# Designing a minibinder against a Pseudomonas tail terminator

A proline flanked by two histidines marks one end of the binding site on this target, the tail terminator from Pseudomonas. The binder is a helical miniprotein of 63 residues.

Target sequence: MPKATQLTVALKACLEGIKPSAGYVTEVRQVYGLLETPKDKAPTPYIKLRVADDRRTSTAGIQATRVRTYLIEAFFAKSAAEAELDAVGPDILRALGFGLHPHERALPGLIDQEDEIQIDPCEAGAVLHRVTVTVGVTYVESYQ

Starting binder: SVSPEEEQKIDDFFRGLFAQAREDGAPPEIAHDFVRVEIPQYPPEYRAVARRIYEKHARAFDQ

Backbone model:
Amino acid sequence: MPKATQLTVALKACLEGIKPSAGYVTEVRQVYGLLETPKDKAPTPYIKLRVADDRRTSTAGIQATRVRTYLIEAFFAKSAAEAELDAVGPDILRALGFGLHPHERALPGLIDQEDEIQIDPCEAGAVLHRVTVTVGVTYVESYQ
Amino acid sequence: SVSPEEEQKIDDFFRGLFAQAREDGAPPEIAHDFVRVEIPQYPPEYRAVARRIYEKHARAFDQ
Repeated sequence: MPKATQLTVALKACLEGIKPSAGYVTEVRQVYGLLETPKDKAPTPYIKLRVADDRRTSTAGIQATRVRTYLIEAFFAKSAAEAELDAVGPDILRALGFGLHPHERALPGLIDQEDEIQIDPCEAGAVLHRVTVTVGVTYVESYQ
Repeated sequence: SVSPEEEQKIDDFFRGLFAQAREDGAPPEIAHDFVRVEIPQYPPEYRAVARRIYEKHARAFDQ
């Protein structure tokens, strides 16, 4: 299994734990991976994972360090309160290990100094509110 | 300040990262780049300890 695939699986597993019984505000109904598409009227809130880019940061022989930038998009019904939109970003960051020392995190390589949260409220023509958390994760990949 | 117990956890963490890099066959340049990323993720009061532990294991990785 490619290292990038293992990384995505681990990240998805972290996000699947976001629920009130685990100490979060948000109850994530479903997390959709890179190739999964939510059905029309999928229960909200749900998360869709995307990769914005994956860039090489160094290389030696047949190996490289890379940073993969994930877009973690959370979708909410029009009826969702503003407080729900404000809570999901911090919940996502906590689930990934933000605020923990690196040795306590389930996901090594998380670069959380430049995480970003974007809130796009549902406007005319849109169906769902969207909150996007952007994070970078470093990993090592081999070629050949 | 960093307790001896916490320092041991940090040591285990960096040792594990370099052990994984060796198992993956990573050359020193790649292993160092990957592991070094973790140092600035610590709060400022942890960074001197984390750097010292990193440097110890990085030297051991190089032989």

Nothing here is measured: the structures are predicted, and every effect on binding comes from a computed interface score.

At the start, the binder's F13 and Y42 rest against the target's P102 and H103, with E38 and Q41 also touching the proline. Along the binder's second helix, I30, F34 and V37 cover the target strands carrying Q63 to T65 and T138 to V140. In what follows, K3 and all residues numbered 58 or higher belong to the target, and the others to the binder. Each round modifies the working design, meaning the best so far, and is judged against it.

## Round 1

What do F34L and E38M, both in the second helix, do?

Prediction: The score is about level, so neither is kept. Leucine retains V140 but misses T138 and Y139, which the ring reaches. Methionine stays on P102 and trades a hydrogen bond to the G109 backbone for contact with P108. F13 also gains P108, while E6 leaves H103. The gains may offset the losses.

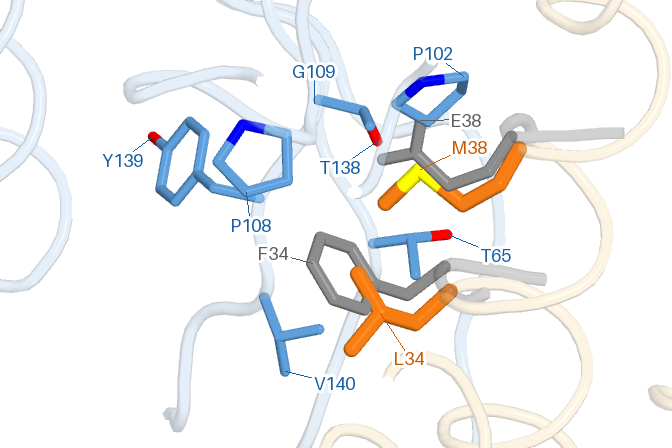
F34L and E38M near P102, P108 and T138 to V140, with old side chains gray, new ones orange and target residues blue. Each close-up shows one of several predicted models, with close polar atoms joined by dashes; a bond that most other predictions lack is treated as absent in the text.

## Round 2

How does the design fare with F13H in the first helix and G25Y in the following loop?

Prediction: By the model, it is about as likely to bind, and the working design stands. Histidine preserves the packing on P102 and H103, suggesting that another flat ring can serve here. Position 25 still bonds to Q63 through its backbone. Q41 gains contacts with R105 and D112, while A26 and E38 lose hydrogen bonds.

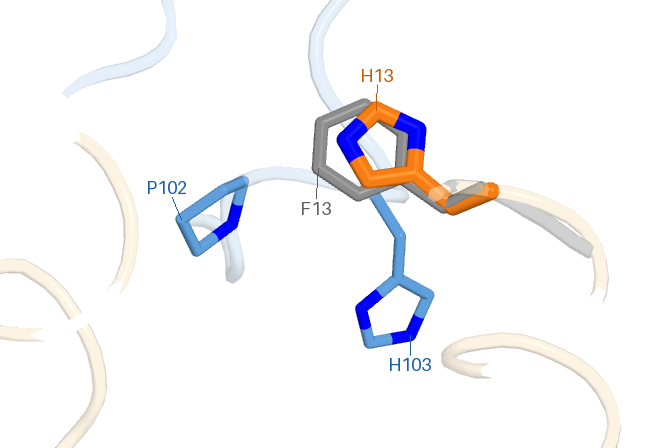
F13H beside the target's P102 and H103.

## Round 3

What follows from pairing F13L with I30E?

Prediction: The variant is inferior by the score. Leucine still touches P102 and H103. Glutamate forms hydrogen bonds to S58, T65 and the A60 backbone, but gives up isoleucine's packing on T59, T65 and V140. Burying a charge may cost more than those bonds repay, although F13L could contribute.

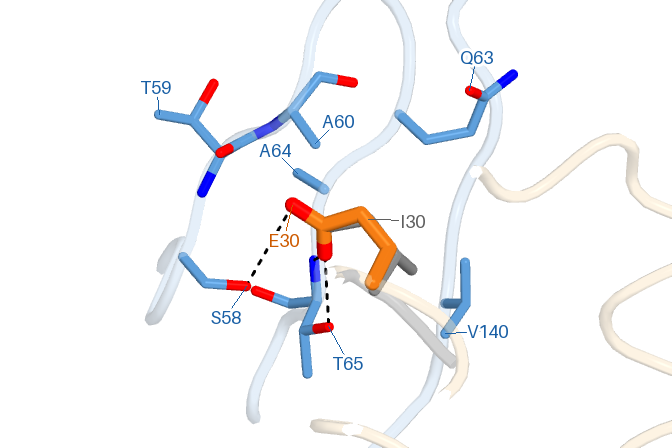
I30E among the target's S58, A60, T65 and V140.

## Round 4

What happens with F13M and E38W?

Prediction: The model rates binding as less likely. It cannot place the variant reliably, so no new contacts explain the result. Both original residues touch P102, and losing one ring while adding a bulkier one nearby may spoil that fit.

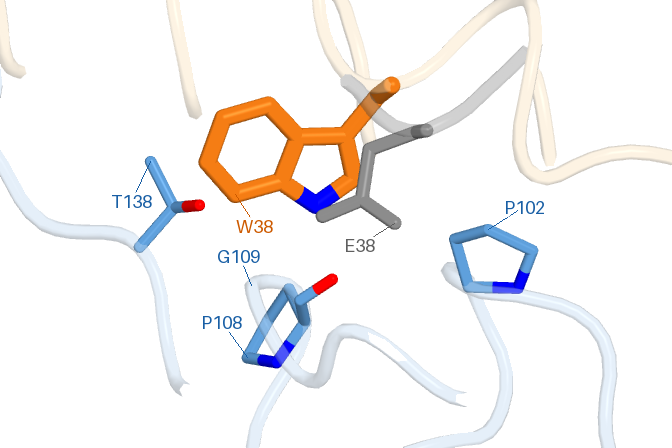
E38W near the target's P102, P108 and G109.

## Round 5

How do D33S and Y42F affect the design?

Prediction: This pair is far inferior by the score, and its binding geometry is uncertain. In the working design, D33 hydrogen-bonds to S58, and Y42, in the loop after the second helix, to H103. Serine is shorter and phenylalanine lacks the hydroxyl, so either bond could be at stake.

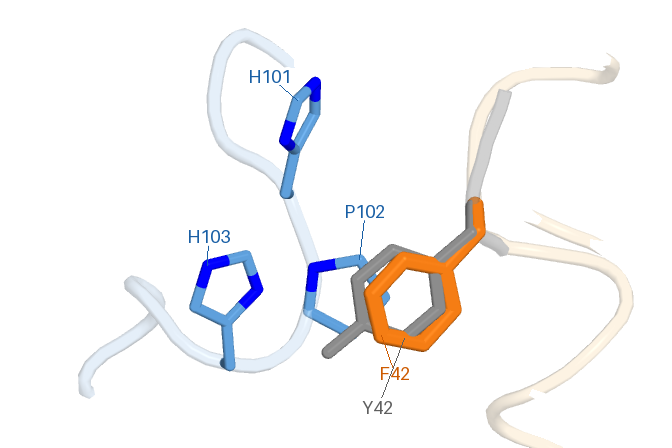
Y42F beside the target's H101, P102 and H103.

## Round 6

What is the effect of F13I and D24E, both in the first helix?

Prediction: Binding becomes much less likely, by the model, and no dependable complex emerges. Isoleucine branches near the backbone and may fit P102 and H103 less well than a ring. Glutamate keeps the charge of D24, but its length could disturb the salt bridge to the target's K3.

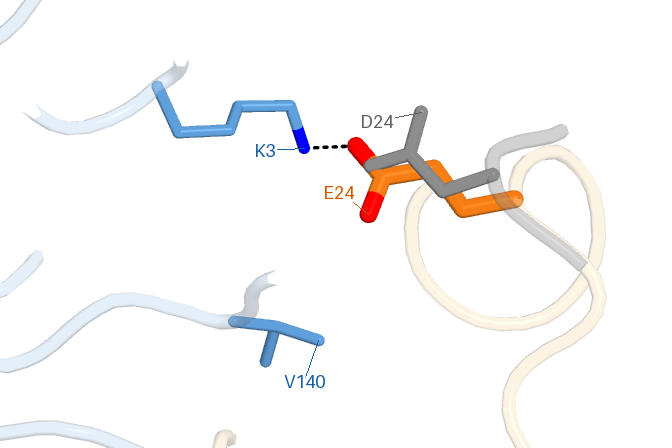
D24E with the target's K3 and V140.

## Round 7

What comes of P27K, in the first loop, with Q41N, at the end of the second helix?

Prediction: The result is superior by the score, and both substitutions enter the working design. Glutamine touches P102 and bonds to Q113. The shorter asparagine keeps P102, lies against D112 and hydrogen-bonds to the backbone of L110 and D112. Lysine retains proline's contact with A60 and bonds to Q63 through its own backbone, as D24 and A26 lose their bonds there. Anchoring the target loop at L110 and D112 plausibly helps, but neither substitution is tested alone.

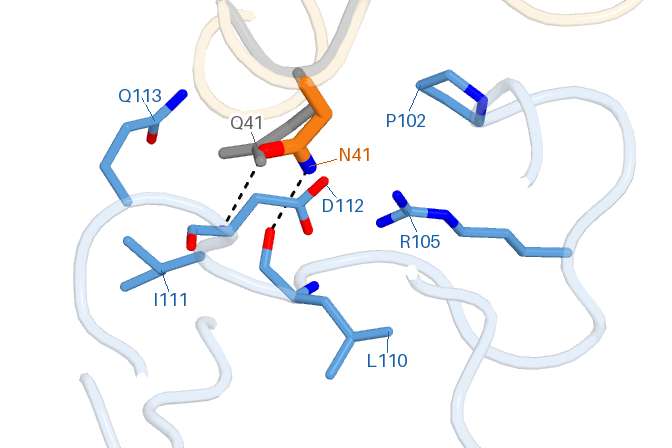
Q41N among the target's P102, L110, D112 and Q113.

## Round 8

Where do L17K, in the first helix, and E29R, early in the second, leave the design?

Prediction: They leave it less likely to bind, by the model. Position 17 only grazes the target before and after. Arginine exchanges packing on A60 for a bond to the T59 backbone, and D33 loses its hold on T65, which may outweigh the new bond.

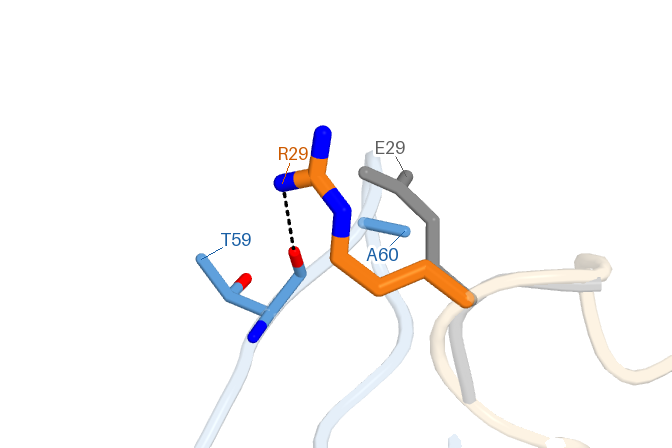
E29R beside the target's T59 and A60.

## Round 9

What do two prolines, E29P and Y42P, bring?

Prediction: By the score, the variant is far inferior, and it has no trustworthy placement. Y42P removes the ring that spans H101, P102 and H103. E29P replaces a residue touching A60 with one that cannot donate a backbone hydrogen bond. Lost packing and backbone strain are both possible causes.

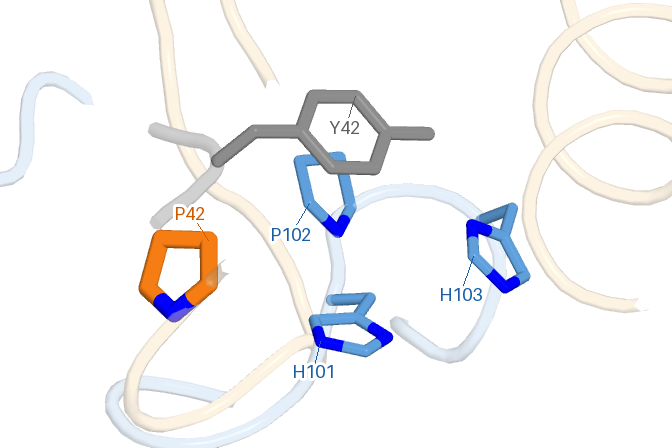
Y42P overlaid on the earlier design's pose, with the target's H101, P102 and H103.

## Round 10

How does the interface respond to F34I and E38R?

Prediction: The model makes this variant much less likely to bind. Isoleucine keeps only V140, and arginine touches P102 and P108 without bonding to G109. Round 1 tolerates much the same contact changes, so the difference may lie in the positive charge, isoleucine's branching, or the further separation of K27 from A60 and D33 from T65.

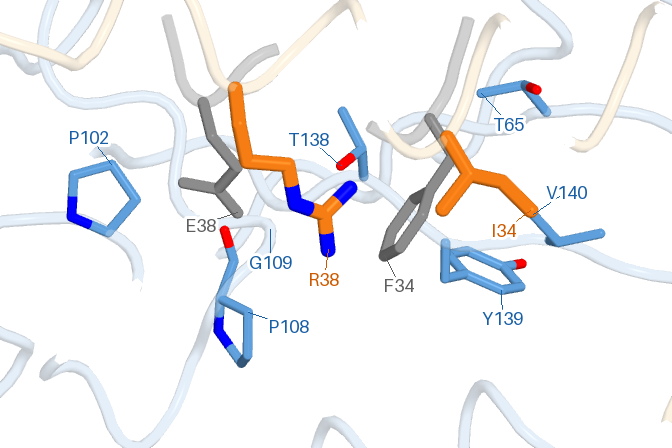
F34I and E38R near the target's P102, P108, G109 and V140.

## Round 11

What does F13I do alongside E29Q?

Prediction: The combination is far inferior by the score, with a pose too uncertain to read. Glutamine removes a charge next to A60 while keeping a similar shape. Because F13I also appears in the large drop of round 6, losing the ring against P102 and H103 is the likelier cause.

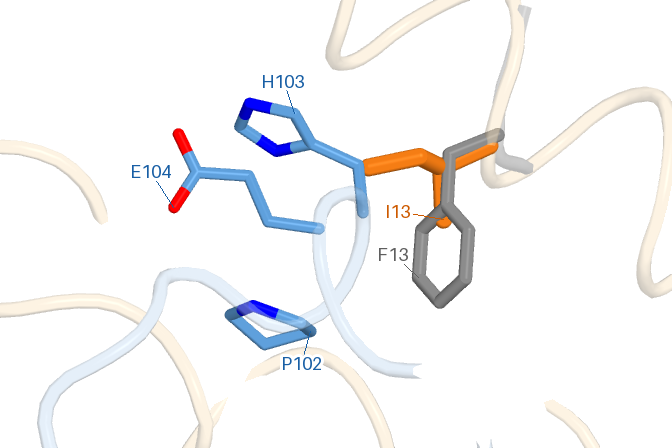
F13I superimposed on the earlier design's pose, with the target's P102, H103 and E104.

## Round 12

What results from K27R and E29I?

Prediction: Modelled binding is essentially unchanged, and neither is adopted. Arginine reproduces lysine's contact with A60 and its backbone bond to Q63. Isoleucine only brushes T59 and A60, suggesting that glutamate's packing on A60 matters little.

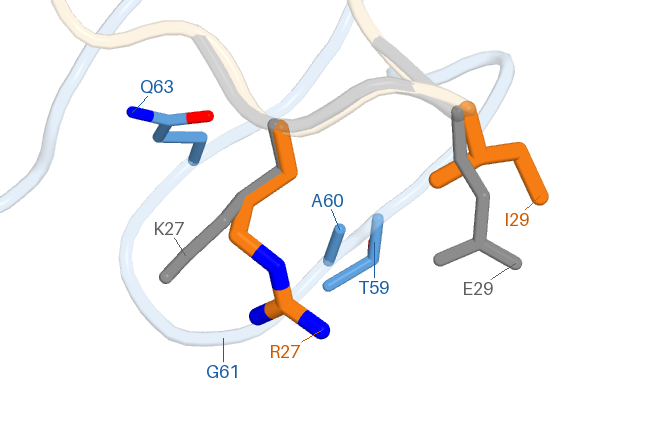
K27R and E29I near the target's T59, A60 and Q63.

## Round 13

How do I30N and E38K compare with the working design?

Prediction: Together they make binding far less likely, by the model. Asparagine bonds to S58, Q63 and T65 but no longer reaches V140. Lysine abandons P102 and G109 for P108, and D33 parts from T65. The result echoes both the polar replacement in round 3 and the charge reversal in round 10, so either substitution could be responsible.

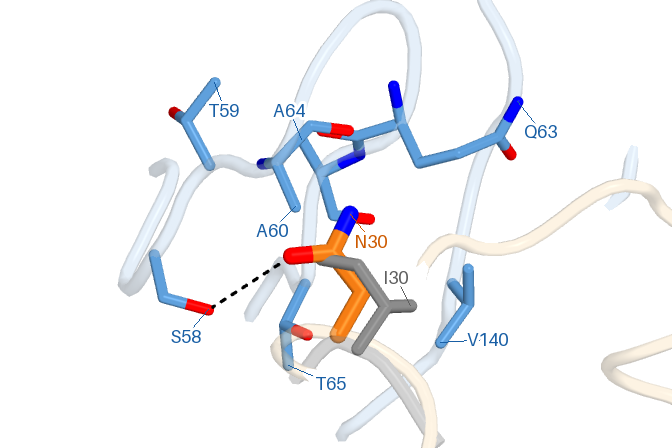
I30N among the target's S58, Q63, T65 and V140.

## Round 14

What about I30V with Y42W?

Prediction: The score marks this variant as far inferior, and its position on the target is unresolved. Valine offers less surface to the patch around A64 and V140. Tryptophan is bulkier than tyrosine and may not reproduce its bond to H103. Either explanation remains an inference.

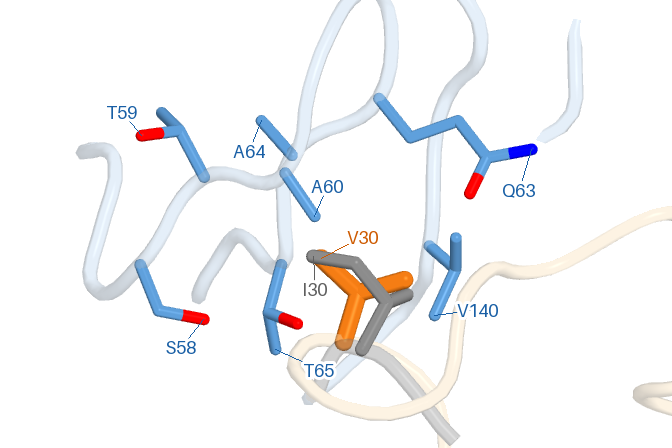
I30V with the target's A60, Q63, A64 and V140.

## Round 15

What happens when A26T, in the first loop, accompanies I30Y?

Prediction: The design is more likely to bind, by the model, and both are carried forward. Where alanine only skims Q63, threonine settles against V140. Tyrosine keeps isoleucine's contacts with Q63, A64 and V140, leaves A60 and T65, adds S58, and bonds to the backbone of T59 and Q63. F34 gains G109, though D33 loses its hydrogen bonds and K27 leaves A60. Unlike glutamate or asparagine, tyrosine brings polar bonds along with a broad nonpolar face, which may suit this patch, but threonine could share the credit.

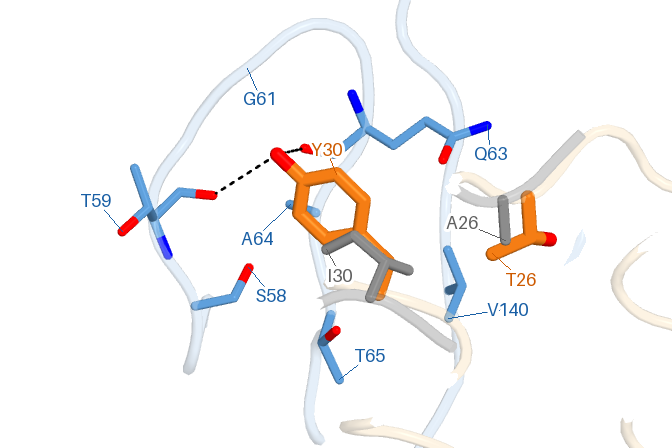
I30Y and A26T among the target's S58, T59, Q63 and V140.

## Round 16

What is the effect of the neighboring substitutions V37L and E38I?

Prediction: The score hardly moves, so the working design stays. Leucine has less contact with T138 than valine does. Isoleucine holds P102 and exchanges the G109 bond for P108, which F13 and L17 now also meet. T26 loses V140 and D33 loses T65, perhaps cancelling the added packing.

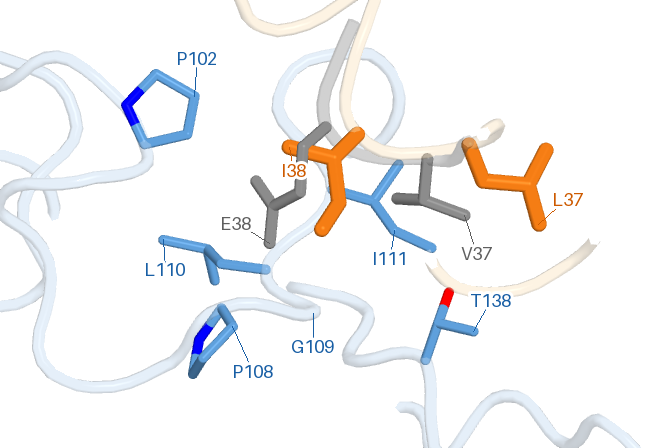
E38I and V37L near the target's P102, P108, G109 and T138.

## Round 17

How does F34L fare when combined with E29S?

Prediction: This pair is superior by the score, and both are kept. Glutamate only brushes T59, and serine makes no lasting target contact. Leucine gives up P108 and G109 but covers T138, Y139 and V140, more than it reaches in round 1. D33 regains its bond to T65. The helix may sit better with smaller side chains now that Y30 is present, though the contacts do not clearly explain the gain.

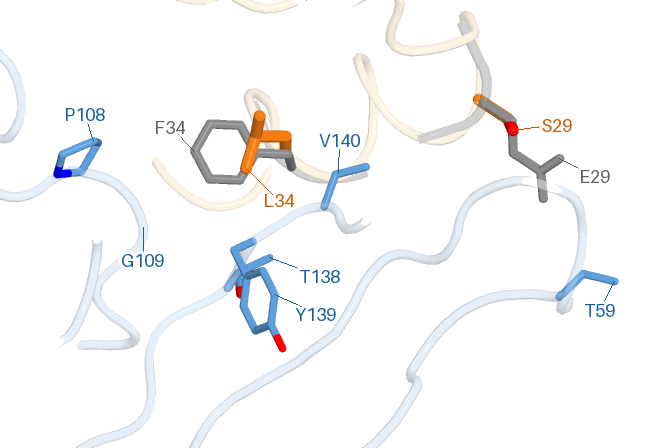
F34L and E29S with the target's T59, P108 and T138 to V140.

## The final design and what the target wants

The best design overall is: SVSPEEEQKIDDFFRGLFAQAREDGTKPSYAHDLVRVEIPNYPPEYRAVARRIYEKHARAFDQ

It carries A26T, P27K, E29S, I30Y, F34L and Q41N. By the score it is far superior to the start, and its interface is predicted with confidence.

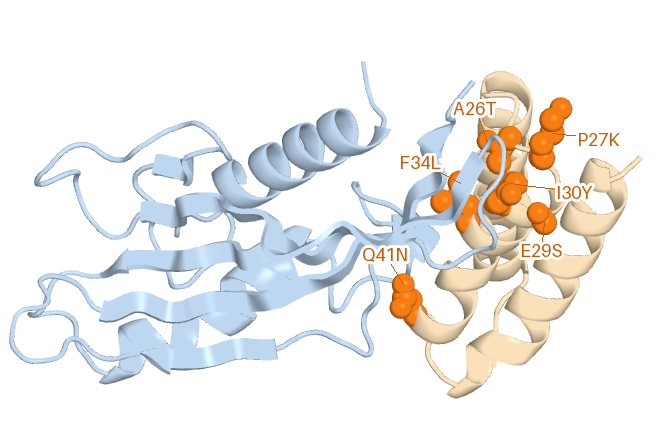
The whole final complex, with the target pale blue, the binder pale orange and side chains that differ from the start as orange spheres.

Since the substitutions come in pairs, preferences at single positions are inferred. Around the target's P102 and H103, the predictions favor a flat ring at binder position 13, either phenylalanine or histidine, and tyrosine at 42. Every non-aromatic residue tried at 13, and every replacement of Y42, belongs to an inferior variant. Nearby, they favor asparagine at 41, bonded to the backbone of L110 and D112. Position 38 accepts glutamate, methionine or isoleucine, whereas positive charges and tryptophan accompany weaker predicted binding.

Over the target's strands, the predictions favor a large, mostly nonpolar side chain at 30, especially tyrosine, with threonine at 26 and leucine at 34 also meeting V140. Lysine and arginine serve similarly at 27, and position 29 appears to need no target contact. They argue against glutamate or asparagine at 30, where extra hydrogen bonds seem not to make up for lost packing.